User: The target is a PAS fold-containing protein from Halomonas.

Target sequence: MTTNPSELTACGSWWEHAPTGQLLVDAQGVVYACNAQLAEWIGRPSSALIGQLASGLFDPASRVVYLGLFAFRMATMGRVDEVHLVLRSVHHDDIPVLSCAARLTVDDERLTQISLLPIYRNNRLESELMYARQAAGKADDERSQALEALEQTKQQLRNIKDVHD

Starting binder sequence: SESLVEKVANMVEKFSFDNQGKAFNLAIRILEKGSPEKAREVLKEMDEAIEDLEKALEIAEKALEKLN

All structures and effects on binding discussed here are computed predictions, not measurements. What does F24→A do in the binder's second helix?

Model: The starting design has no reliable docked position, so F24 has no known partners. The substitution is predicted to weaken binding. The placement stays uncertain, leaving no contacts to explain the loss.

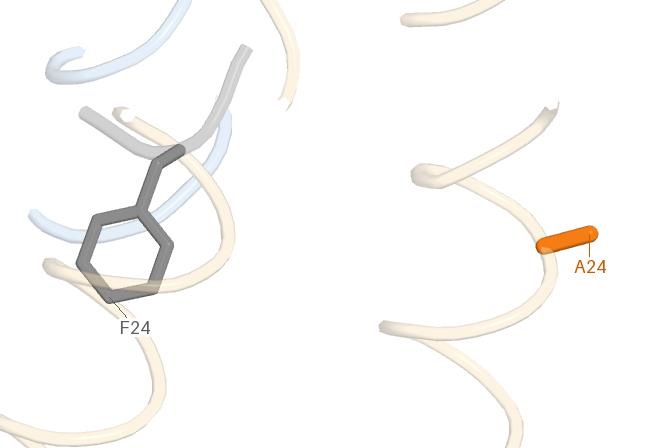
F24→A, with no target residue near enough to draw; close-ups show the old side chain in gray, the new in orange and target residues in blue. Throughout, dashed lines are the polar contacts of just the one model drawn; some don't hold up in repeat predictions, and the text doesn't count them.

User: What about A9→I, in the first helix?

Model: A9 likewise has no assignable contacts. Predicted affinity is lower with isoleucine, and the binder still lacks a defined position, so the cause is unclear.

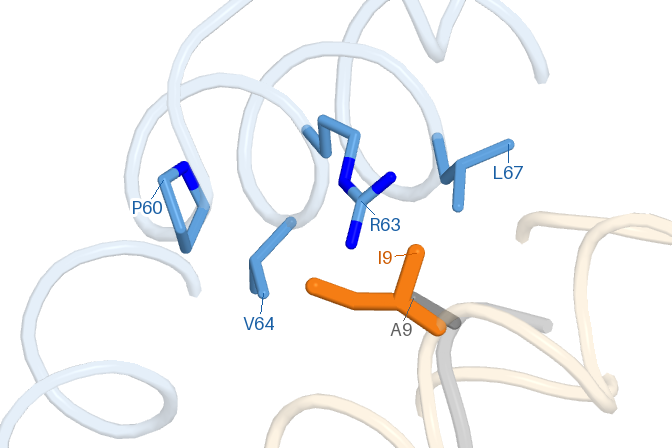
A9→I, with target residues P60, R63, V64 and L67.

User: And F24→K?

Model: This trades the aromatic ring, whose partners are unknown, for a positive charge. It is predicted to be deleterious, and no dependable complex emerges. Both replacements fare worse than phenylalanine, hinting that a large hydrophobic group is useful here.

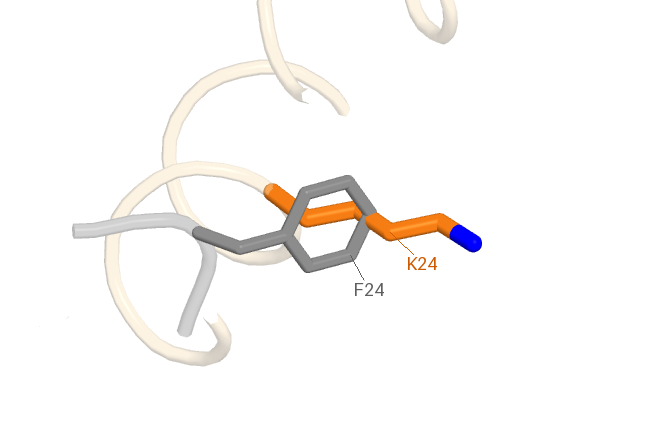
F24→K, with no target residue close enough to show.

User: How does N25→R fare next door?

Model: N25 has no established partner either. The variant is a poorer predicted binder, with a docking too uncertain to say why.

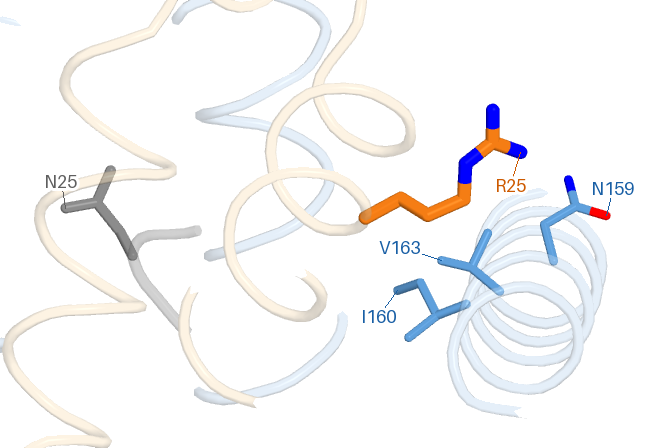
N25→R, with target residues N159, I160 and V163.

User: What happens with N10→A?

Model: It removes a first-helix amide whose contacts are undefined. Predicted affinity is lower and the placement remains unresolved, so the starting design is still the current lead.

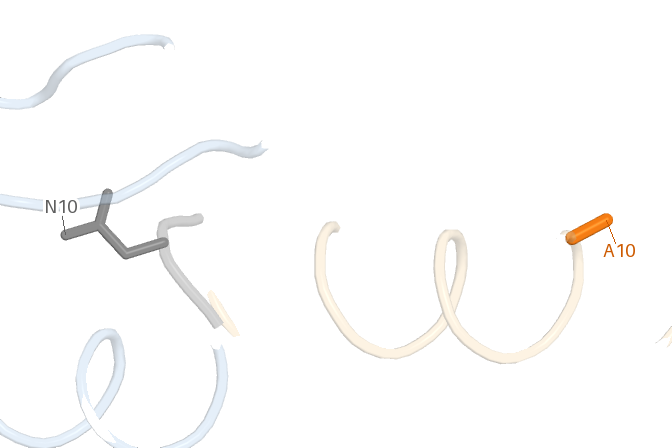
N10→A, with no target residue within drawing range.

User: And I28→M, in the second helix?

Model: I28 cannot be matched to any target residue. Methionine is predicted to be beneficial, and this variant becomes the current lead. The binder now takes up a defined position, although M28 makes no consistent contact with the target. The effect may be indirect, perhaps through the unbranched side chain changing how the binder's helices pack.

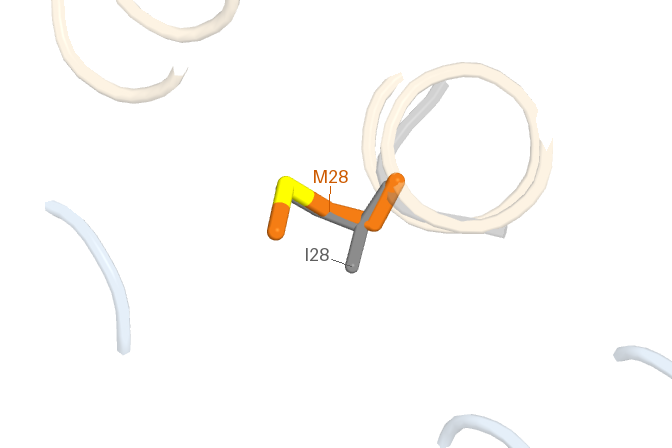
I28→M, with no target residue near enough to draw.

User: With M28 in place, what does V5→L do?

Model: V5, in the first helix, grazes the target's V64. Leucine is predicted to weaken binding, and the docking becomes uncertain again. The longer side chain may fit poorly, but such a light contact offers little evidence.

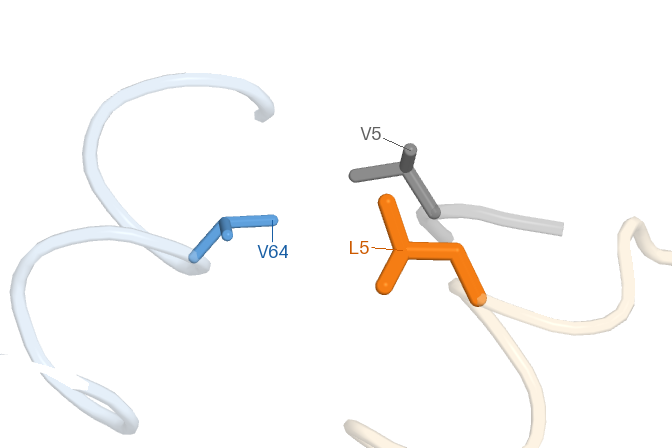
V5→L, with target residue V64.

User: How does A9→I behave in the current lead?

Model: Here A9 rests against the target's R63. The substitution is predicted to be strongly damaging. The binder loses its defined position, plausibly because a branched side chain crowds a spot suited to a methyl group.

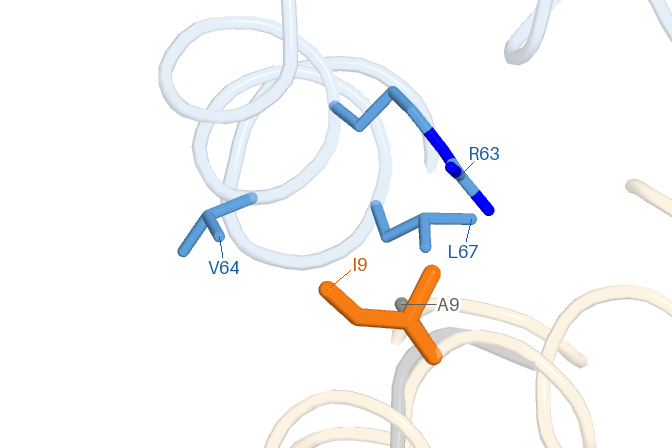
A9→I, with target residues R63, V64 and L67.

User: And A9→W?

Model: This puts a large ring system where alanine meets the target's R63. Predicted affinity is much lower, with no reliable docking. Together with the isoleucine results, this suggests that position 9 has little room.

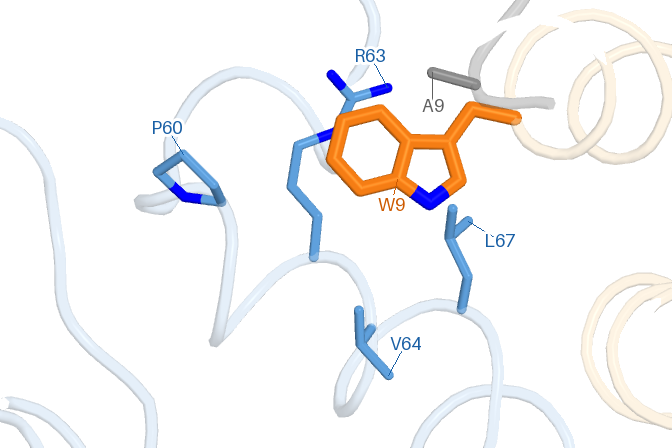
A9→W, with target residues P60, R63, V64 and L67.

User: What about G21→H, in the second helix?

Model: G21 lightly brushes the target's L67, G68, A71 and F72. The variant is a far poorer predicted binder and has no settled placement. Having no side chain probably lets glycine approach this target helix more closely than histidine can.

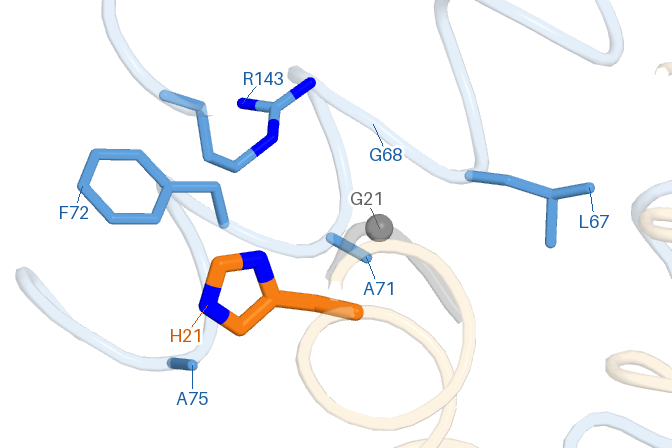
G21→H, with target residues L67, G68, A71, F72, A75 and R143.

User: What does N10→F do?

Model: In the current lead, N10 hydrogen-bonds to the target's R63. Phenylalanine is predicted to be highly deleterious, and the complex is no longer well defined. The ring cannot take over the amide's hydrogen bond, which likely contributes.

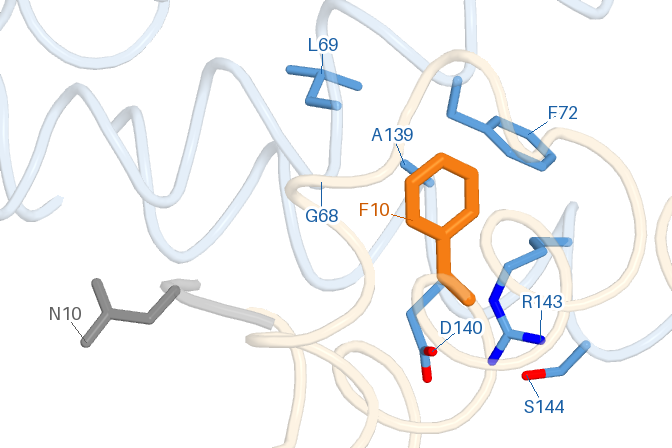
N10→F overlaid on the earlier pose, with target residues including G68, L69, F72 and R143.

User: And V12→A, in the same helix?

Model: V12 makes only glancing contact with the target's L67. Predicted affinity is much higher with alanine, so this variant becomes the current lead. A12 has no persistent target contact, but the binder's N25 now packs against the target's G68. Trimming the valine may let the binder settle more snugly, and alanine also favors helices more than valine does.

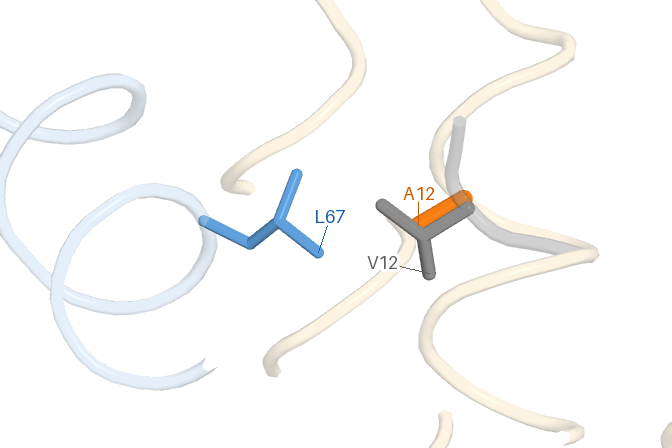
V12→A, with target residue L67.

User: With M28 and A12 carried forward, how does K22→A fare?

Model: K22, in the second helix, just reaches the target's F72. Alanine is predicted to weaken binding sharply, and the placement turns unreliable. So faint a contact does not readily explain a loss this large.

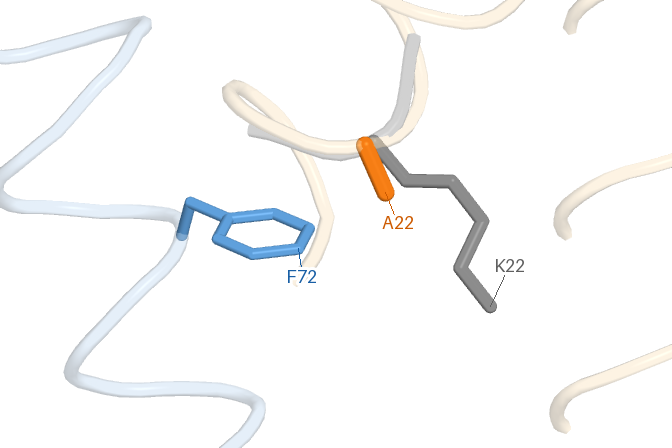
K22→A overlaid on the earlier pose, with target residue F72.

User: What about P36→A, in the third helix?

Model: P36 has no regular contact with the target. The substitution is predicted to be highly advantageous and joins M28 and A12 in the current lead. A36 has no regular contact either, so the interface does not explain the gain. Relaxing proline's backbone constraint may help the binder adopt a suitable shape.

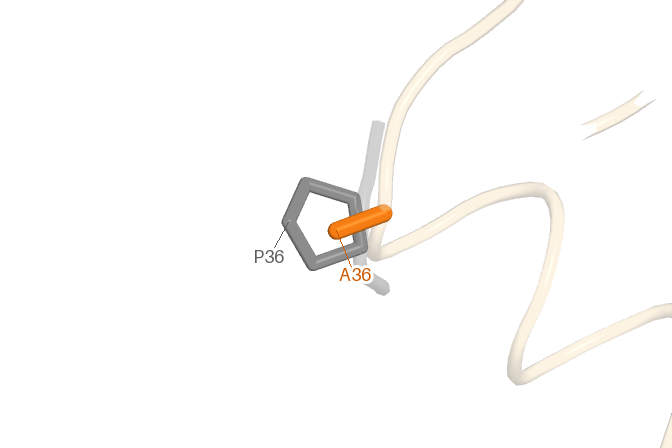
P36→A, with no target residue close enough to show.

User: And E13→P, in the first helix?

Model: E13 packs against the target's L53, S55 and L67, hydrogen-bonds to S55 and forms a salt bridge with R63. Proline is predicted to be severely damaging. No trustworthy docking remains, probably because the carboxylate is gone, and proline may also distort the helix.

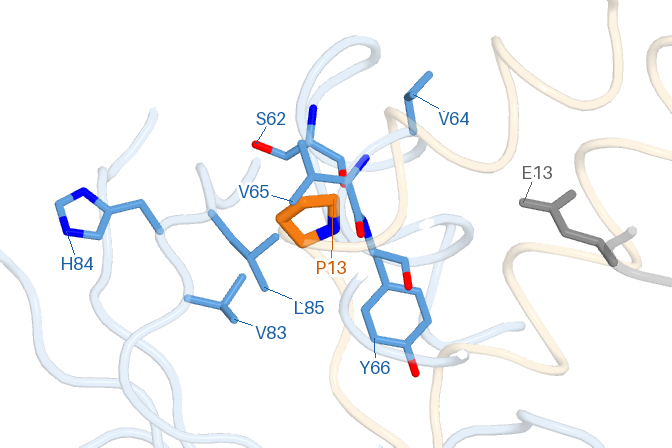
E13→P overlaid on the earlier pose, with target residues including S62, V64, V65 and Y66.

User: What happens with N10→D?

Model: This puts a negative charge on the residue that hydrogen-bonds to the target's R63. Predicted affinity is far lower. D10 does form a salt bridge with R63, but the binder shifts on the target. Aspartate may compete with the binder's E13 for that arginine. Since alanine and phenylalanine also fare worse, the neutral amide seems the best fit of those tried.

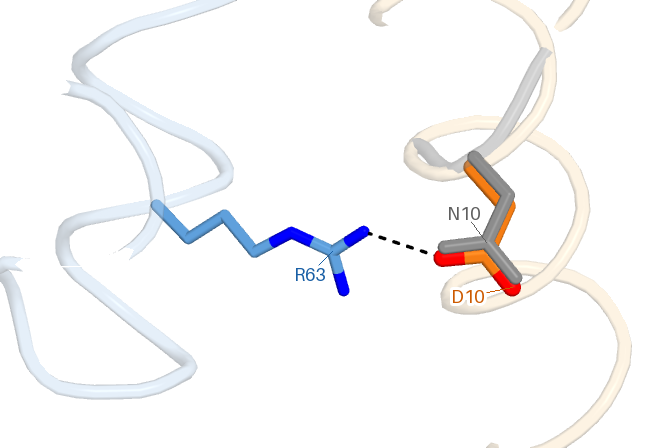
N10→D, with target residue R63.

User: How about E13→V?

Model: Valine replaces the glutamate that lies against the target's L53 and L67 and bonds with S55 and R63. This is a much poorer predicted binder, without a defined position. A short hydrophobic side chain can supply neither polar interaction, which probably accounts for the drop.

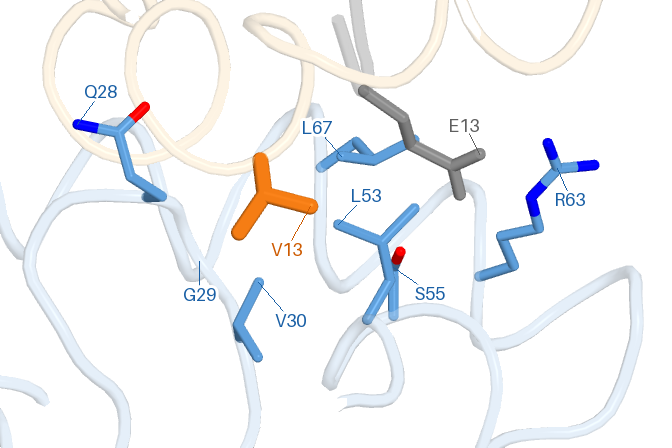
E13→V overlaid on the earlier pose, with target residues including L53, S55, R63 and L67.

User: And E13→Q?

Model: Glutamine keeps the length and shape of the side chain that reaches the target's S55 and R63, but has no charge. It is predicted to weaken binding greatly, and the docking is again uncertain. Proline, valine and glutamine all lack the carboxylate, so the salt bridge with R63 is the likeliest common factor.

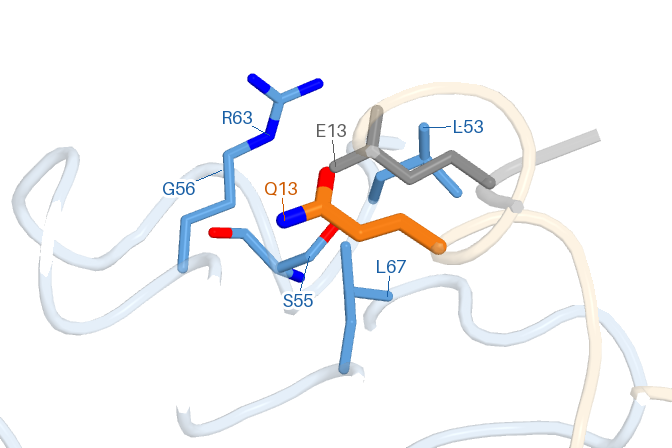
E13→Q overlaid on the earlier pose, with target residues L53, S55, G56, R63 and L67.

User: Which design comes out best overall?

Model: The one combining V12→A, I28→M and P36→A. Its predicted affinity is far higher than the starting design's, and its interface is modelled with confidence, although none of the three new residues makes a steady target contact.

Final binder sequence: SESLVEKVANMAEKFSFDNQGKAFNLAMRILEKGSAEKAREVLKEMDEAIEDLEKALEIAEKALEKLN

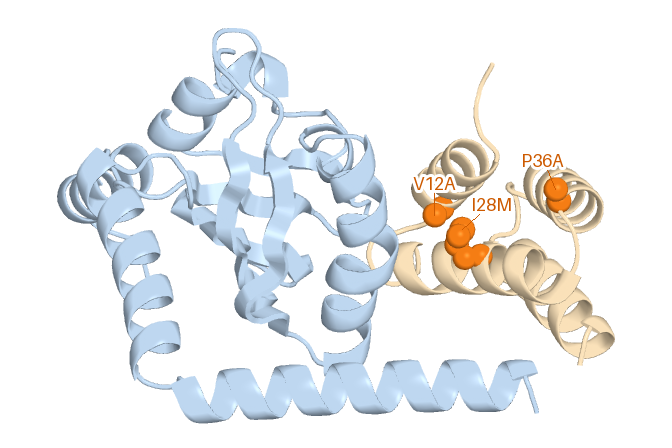
The whole final complex, with the target in pale blue, the binder in pale orange and side chains that differ from the start as orange spheres.

User: What does this target want from a binder?

Model: Around the target's R63, the predictions favor a small residue at binder position 9, a neutral amide at 10 and glutamate at 13, which also engages the target's L53, S55 and L67.

In the binder's loop, F17 packs against the target's A27, G29, Y66, A71, M74 and T112, and makes a backbone hydrogen bond with that A27. Its neighbor D18 forms salt bridges with the target's R103 and R110. These contacts suggest an aromatic residue followed by an acidic one, though neither is tested by substitution.

From the binder's second helix, Q20 rests on the target's L67, F24 covers V64, L67 and G68, and N25 hydrogen-bonds to the backbone of G68. The predictions favor keeping the large hydrophobic group at 24 and asparagine at 25, along with V5, G21 and K22, and using A12, M28 and A36 for their apparently indirect benefits. They disfavor added bulk at binder positions 5, 9 and 21, swapping the amide at 10 even for a charge complementary to arginine, and losing the negative charge at 13.